The target was a MADF domain-containing protein from hard ticks (Ixodidae), possibly a single domain of it: MCCVIGVDMASISADELLIEEVRQRPVLYDQRLKAYRDSQLRYDAWLEISGVLKRDVAEIQHRWTYLRQKFLRQRKIRSKSGSGAEEVGKQWVLMPHLMFLGDAIQSRA

The starting design was a 94-residue minibinder: MSKEEIKKKFYEESQILMKLIFAFADKYDEKLKRGKVSEKLKKLYKEVKKDEDELDKLYDEVFNNPEKLSKYNSEEFEKKIKEAAELLKEIEKQ

The two are predicted to dock like this:
């Protein structure tokens, strides 16, 4: 149950809302699930999110793809040893919100 | 062109541009680890990072405030896509 009264829209971005809705629906990101490969179940999940956020399915799917790809790039940079020419202080504000993806799409060494 | 068609084009072009930018950055990172980055390549990387920052900013604005779609200029995006594709070809020649 989202705390609607305790949360102002100005304090939570559309991205944070989208990320939380996706997190609640493992079919959209957890490659270990059989349901992940079921296109109808995934589309039904997007329809639910579309209704909650009052946004078109295509819009939120595209934004999710963008966020997921950026997460994968940022994770790849951080895993490549922190020494050398690493830029200090360059932190993507949404990275902590996306950490649940680490378990779901990282299953190989 | 309807607003829905413009929005769809924006999403599609943003995806294309992002993929080109990340491909360049991945190649740049590989060369950097091998100590094979020229000053010319460092300058090109700065331009690619500027494009990445601009794309991030615009997409964030549009997603969080759909009225900001008016800032999208398809000709500018297509030009950036062509330029990014050429930069990717150039770094791959190295």
């Amino acid at each position: 149950m989202c705390c609607v009264i305790g949360v102002d829209m100005a304090s939570i971005s559309a991205d944070e809302l989208l990320i939380e809705e996706v997190r609640q629906r493992p079919v959209l990101y957890d490659q270990r699930l059989k349901a992940y490969r079921d296109s109808q179940l995934r589309y039904d999940a997007w329809l639910e999110i579309s209704g909650v956020l009052k946004r078109d399915v295509a819009e939120i799917q595209h934004r999710w793809t963008y966020l997921r790809q950026k997460f994968l790039r940022q994770r790849k940079i951080r895993s490549k040893s922190g020494s050398g020419a690493e830029e200090v202080g360059k932190q993507w504000v949404l990275m902590p919100h996306l950490m649940f993806l680490g378990d779901a799409i990282q299953s190989r060494a | 062109m309807s607003k829905e068609e413009i929005k769809k084009k924006f999403y599609e072009e943003s995806q294309i541009l992002m993929k080109l930018i990340f491909a360049f950055a991945d190649k740049y990172d590989e060369k950097l680890k091998r100590g094979k980055v020229s000053e010319k390549l460092k300058k090109l990387y700065k331009e690619v990072k500027k494009d990445e920052d601009e794309l991030d900013k615009l997409y964030d604005e549009v997603f969080n405030n759909p009225e900001k779609l008016s800032k999208y200029n398809s000709e500018e995006f297509e030009k950036k896509i062509k330029e990014a594709a050429e930069l990717l070809k150039e770094i791959e020649k190295q």

The site was mostly helical, and two binder helices lay against it. The first ran past target Glu59, His62, Tyr66 and Gln69 toward the positively charged Arg73 and Lys76. The second met target Tyr66, Lys70 and Arg63, then a patch around Ala14, Asp15, Leu18 and Arg55. All structures and outcomes here are predictions, with no affinity measurements behind them.

The first design changed binder Met18 to Glu and gave a predicted loss. On the first helix, methionine had rested against target Tyr66 and Gln69. Glutamate kept only Tyr66, and binder Gln15 lost its hydrogen bond to target His62. A charged group probably suited this spot less than a flexible, nonpolar chain.

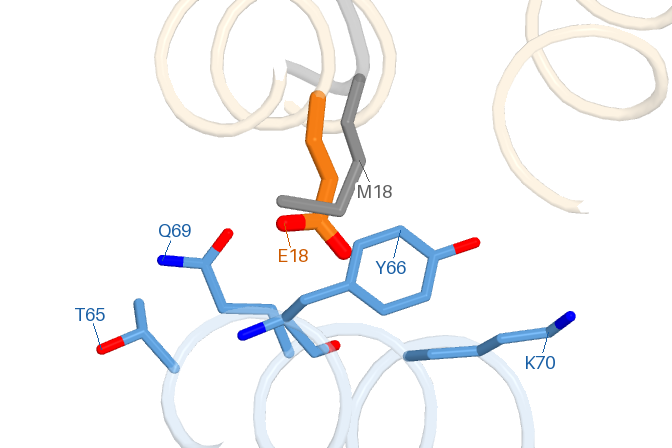
Binder Met18 to Glu, with the old side chain gray, the new one orange, and target Thr65, Tyr66, Gln69 and Lys70 blue. Here and below, any dashes link polar atoms that lie close in one sampled model; the description keeps to bonds found in a majority of the models.

Mutating Leu55 to Val, on the binder's second helix, left predicted binding about the same. The shorter valine gave up leucine's contact with target Tyr66, which suggests that contact contributed little. The starting design remained the running best.

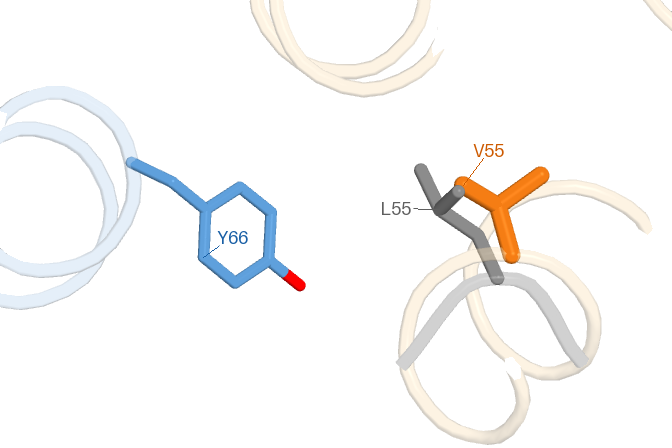
Binder Leu55 to Val beside target Tyr66.

Binder Phe63 to Leu brought a large predicted loss. From the second helix, the ring had nestled among target Ala14, Asp15, Leu18, Arg55, Glu59 and Arg63. Leucine reached only Ala14, Arg55 and Arg63, apparently underfilling the pocket. Even charged residues can line such a pocket, using the carbon portions of their side chains.

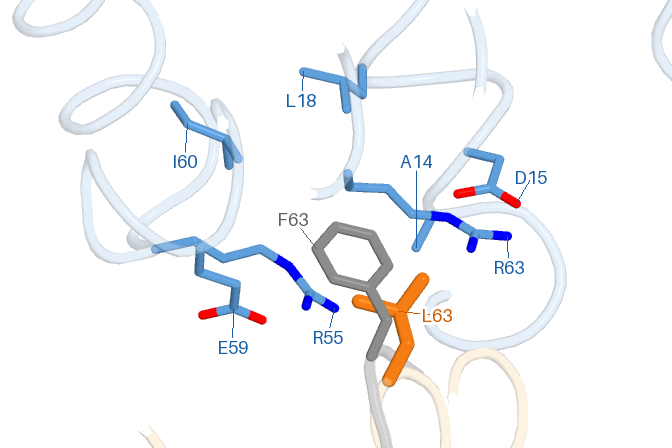
Binder Phe63 to Leu among target Ala14, Leu18, Arg55 and Arg63.

With binder Phe22 changed to Tyr, the design was expected to be a stronger binder, and it became the running best. Either ring, on the first helix, lay against target Gln69, Lys70 and Arg73. Elsewhere, binder Lys7 gained a salt bridge to target Glu59, but that had also appeared in designs that did not improve. The hydroxyl may have suited these polar neighbors, though the contacts did not settle the reason.

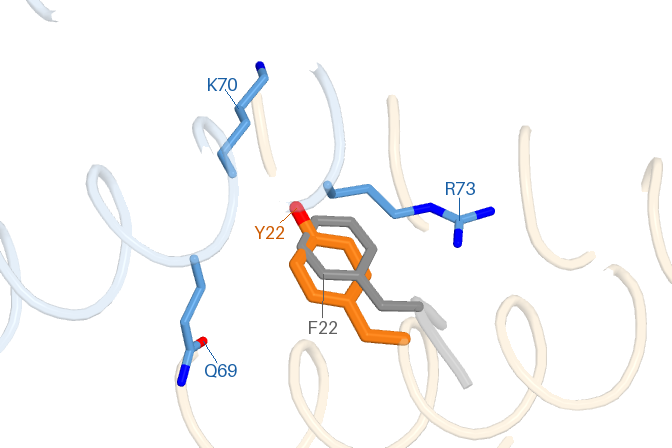
Binder Phe22 to Tyr with target Gln69, Lys70 and Arg73.

With Tyr22 carried forward, binder Glu4 to Asp made no appreciable predicted difference. This first-helix side chain became shorter but still held a negative charge near target Asp56, so any repulsion presumably persisted.

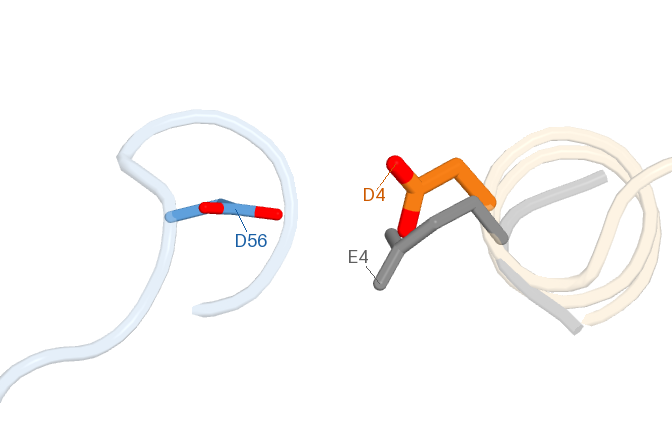
Binder Glu4 to Asp near target Asp56.

Changing Ala25 to Leu, on the binder's first helix, was predicted to be neutral. Alanine had only grazed target Arg73, whereas leucine settled against it. Extra contact alone did not make a better design.

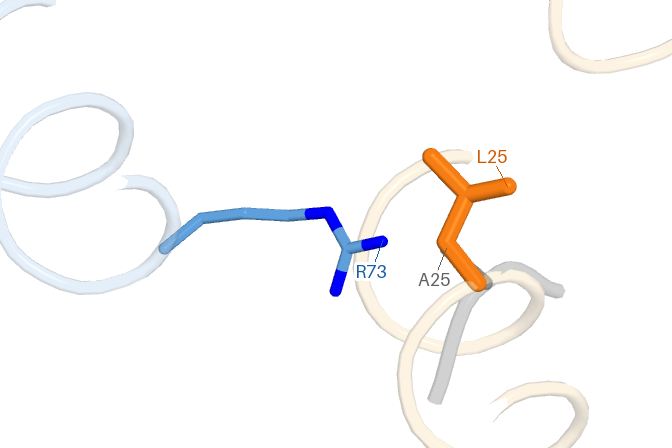
Binder Ala25 to Leu beside target Arg73.

Binder Tyr45 to Gln yielded neither a predicted gain nor a loss. The second-helix tyrosine had merely brushed target Arg73, and glutamine made no lasting contact, as might be expected at the edge of an interface.

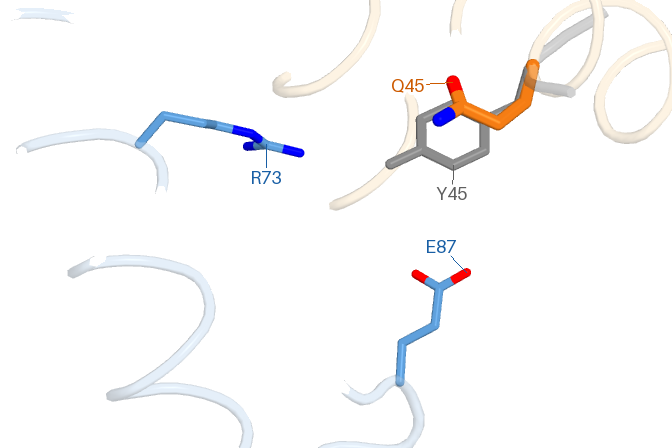
Binder Tyr45 to Gln with target Arg73 and Glu87.

The next design combined binder Asp60 to Ser with Phe63 to Arg and was expected to be a much weaker binder. It could not be placed reliably on the target, so its contacts were unknown. The mutations removed a salt bridge to target Arg63 and replaced the pocket's ring with a positive charge. Repulsion from the target's arginines was plausible, but the two effects could not be separated.

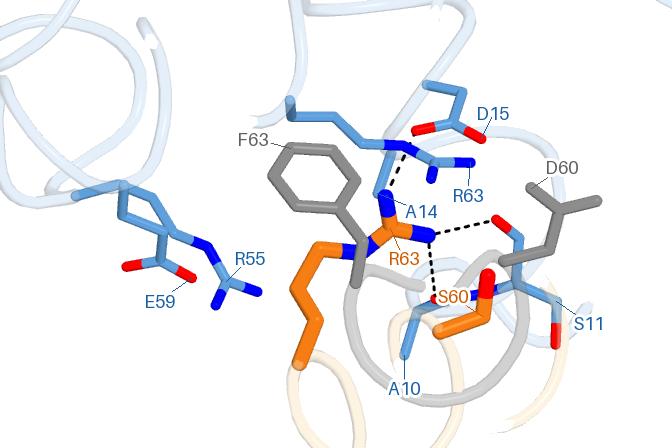
Binder Asp60 to Ser and Phe63 to Arg with target Ala14, Asp15, Arg55 and Arg63.

Binder Asp29 to Gln together with Asn64 to Leu produced a large predicted loss. On the first helix, Asp29 had formed salt bridges with target Arg73 and Lys80, while neutral glutamine hardly reached Lys80. On the second, Asn64 had hydrogen-bonded to target Ala14 and Asp15, while leucine leaned on target Ser11 instead. Polar contacts thus vanished at both ends of the site, and either mutation could have been costly.

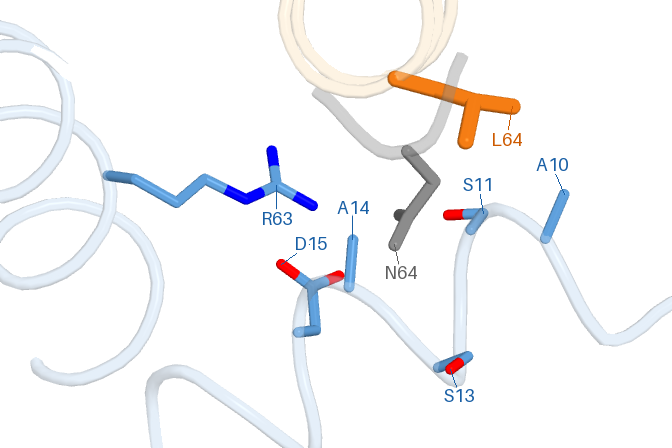
Binder Asn64 to Leu near target Ser11, Ala14 and Asp15.

After binder Tyr59 was mutated to Arg, the design was expected to be a weaker binder. The second-helix tyrosine had lain across target Arg63 and Tyr66 and hydrogen-bonded to the Arg63 backbone. Arginine retained only the Tyr66 contact, and its charge was probably unwelcome beside target Arg63.

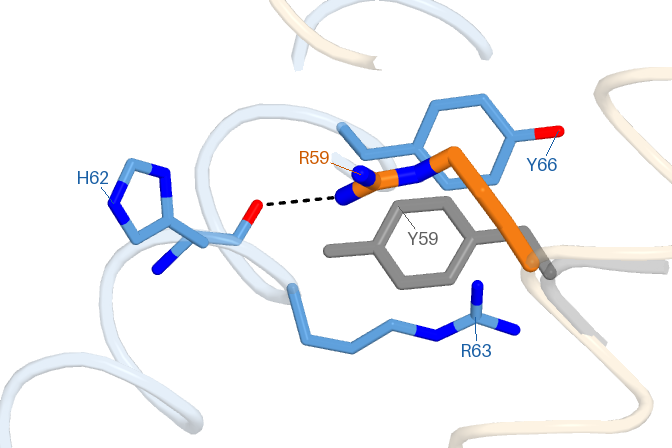
Binder Tyr59 to Arg with target His62, Arg63 and Tyr66.

Binder Asp29 to Glu left the prediction essentially unchanged. Glutamate preserved the salt bridges to target Arg73 and Lys80, suggesting that either length served while the charge stayed negative.

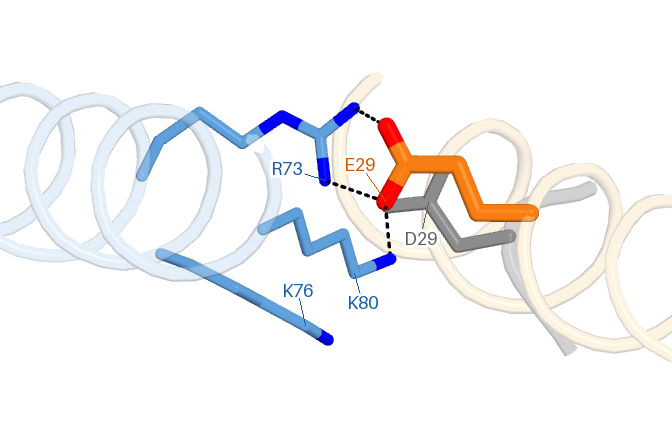
Binder Asp29 to Glu facing target Arg73, Lys76 and Lys80.

Pairing binder Asp29 to Asn with Asp56 to Tyr led to a large predicted loss. No dependable bound arrangement emerged. Binder Asp56, on the second helix, had made a hydrogen bond to target Tyr66 and a salt bridge to target Lys70. Removing two acids from opposite a basic surface may explain the result, as may the added bulk, but neither mutation was isolated.

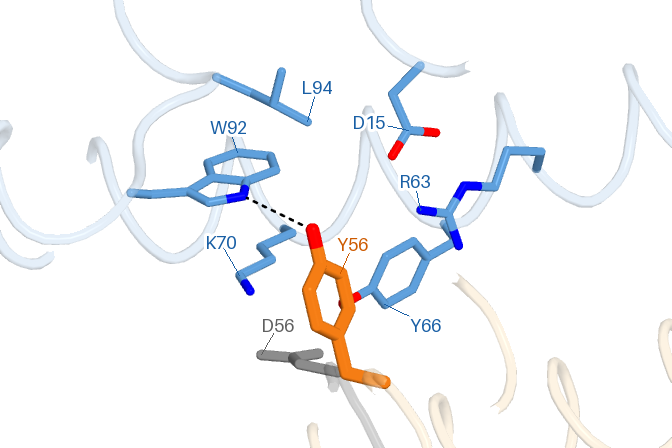
Binder Asp56 to Tyr with target Arg63, Tyr66 and Lys70.

Binder Met18 to Phe resulted in a predicted loss. The ring still touched target Tyr66, but binder Phe63 lost contact with target Asp15 and Leu18. A rigid, bulkier side chain may have shifted how the whole binder sat.

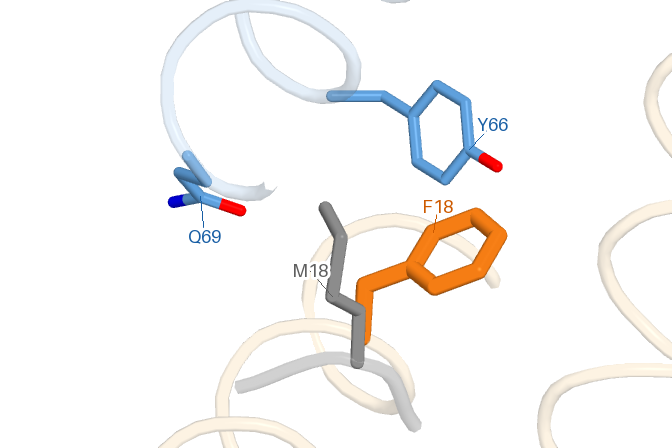
Binder Met18 to Phe beside target Tyr66 and Gln69.

Binder Gln15 to Thr and Phe63 to Trp, made together, gave a predicted gain and a new running best. On the first helix, threonine kept glutamine's hydrogen bond to target His62. Tryptophan occupied the pocket, reaching target Ile60 and hydrogen-bonding to target Asp15, while binder Asn64 lost its hydrogen bonds. This design alone could not show which mutation helped.

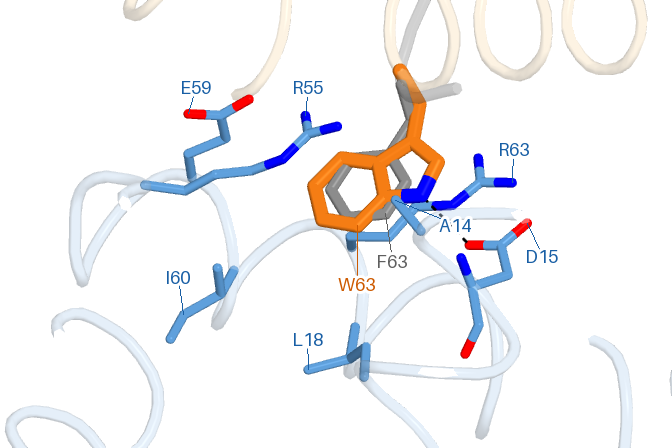
Binder Phe63 to Trp among target Asp15, Leu18, Ile60 and Arg63.

On that background, binder Asn64 to Leu was expected to make a weaker binder. Asparagine had by then only skimmed target Ala14, and leucine found no stable partner. The distant salt bridge from binder Lys7 to target Glu59 also disappeared, but the local contacts explained little.

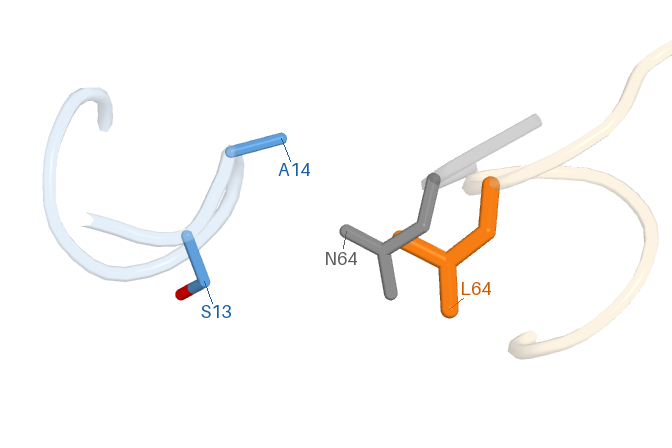
Binder Asn64 to Leu near target Ser13 and Ala14.

Returning binder Trp63 to Phe brought a predicted gain, and this design became the running best. The smaller ring gave up target Glu59 and Ile60, but binder Asn64 recovered its hydrogen bonds to target Ala14 and Asp15, perhaps because it had room again. This design differed from the earlier Tyr22 running best only by Thr15, so threonine accounted for the net improvement, although its contacts did not reveal why.

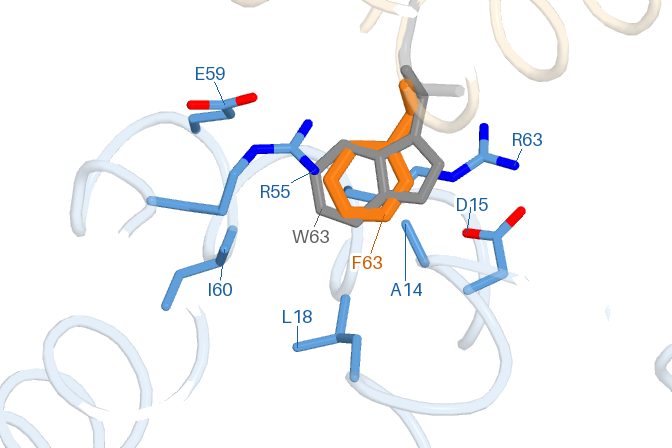
Binder Trp63 to Phe among target Ala14, Asp15, Leu18 and Arg55.

Binder Tyr22 to Phe combined with Asp60 to His left predicted binding about level, and neither was kept. Phenylalanine touched the same target residues as tyrosine. Histidine traded the salt bridge with target Arg63 for a hydrogen bond to target Asp15, whose negative charge had sat close to binder Asp60. That trade might have offset the loss of the tyrosine hydroxyl.

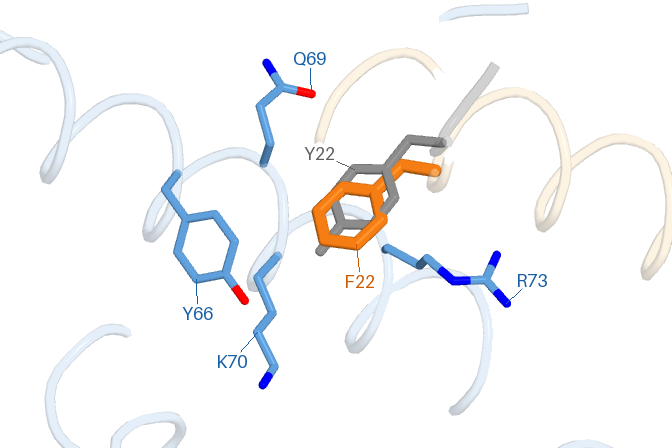
Binder Tyr22 to Phe with target Tyr66, Gln69, Lys70 and Arg73.

Mutating binder Asp56 to Val caused a large predicted loss. Valine could form neither the hydrogen bond to target Tyr66 nor the salt bridge to target Lys70, and it scarcely met the target at all. Binder Met18 and Phe63 also lost contacts, suggesting that the aspartate had helped position the wider interface.

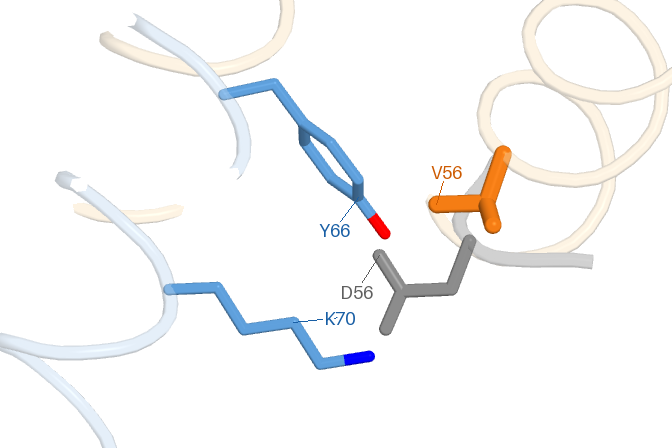
Binder Asp56 to Val beside target Tyr66 and Lys70.

The best design overall carried Gln15 to Thr and Phe22 to Tyr, had a confidently modeled interface, and was expected to be a much stronger binder than the start: MSKEEIKKKFYEESTILMKLIYAFADKYDEKLKRGKVSEKLKKLYKEVKKDEDELDKLYDEVFNNPEKLSKYNSEEFEKKIKEAAELLKEIEKQ

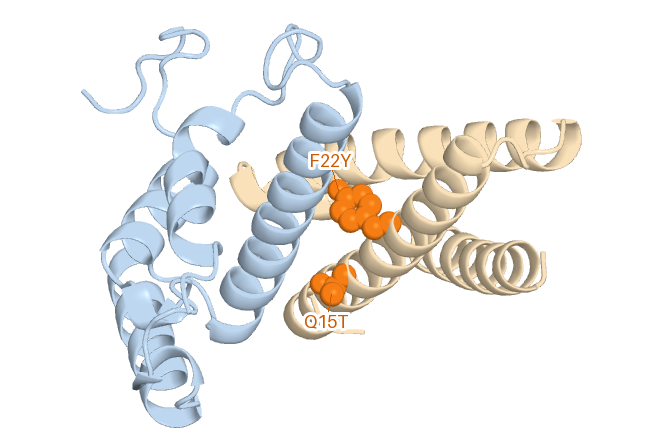
The final complex, with the target pale blue, the binder pale orange, and binder Thr15 and Tyr22 as orange spheres.

For this target, the predictions favored a binder anchored by three second-helix residues: Phe63 in the pocket by target Leu18, Tyr59 across target Arg63 and Tyr66, and Asp56 pairing with target Tyr66 and Lys70. At binder position 63, leucine appeared too small and tryptophan less suitable than phenylalanine, while neighboring position 64 did better with polar asparagine than with leucine.

On the binder's first helix, they favored small, polar Thr15, flexible Met18 and aromatic Tyr22, with acids retained opposite the basic patch around target Arg73. Binder positions 4, 25, 45 and 55 tolerated the mutations tried, and position 29 accepted either acid. The changes to avoid were stripping acids from opposite the target's basic surface, replacing the anchoring rings with arginine, and putting a negative charge or a bulky ring at binder position 18.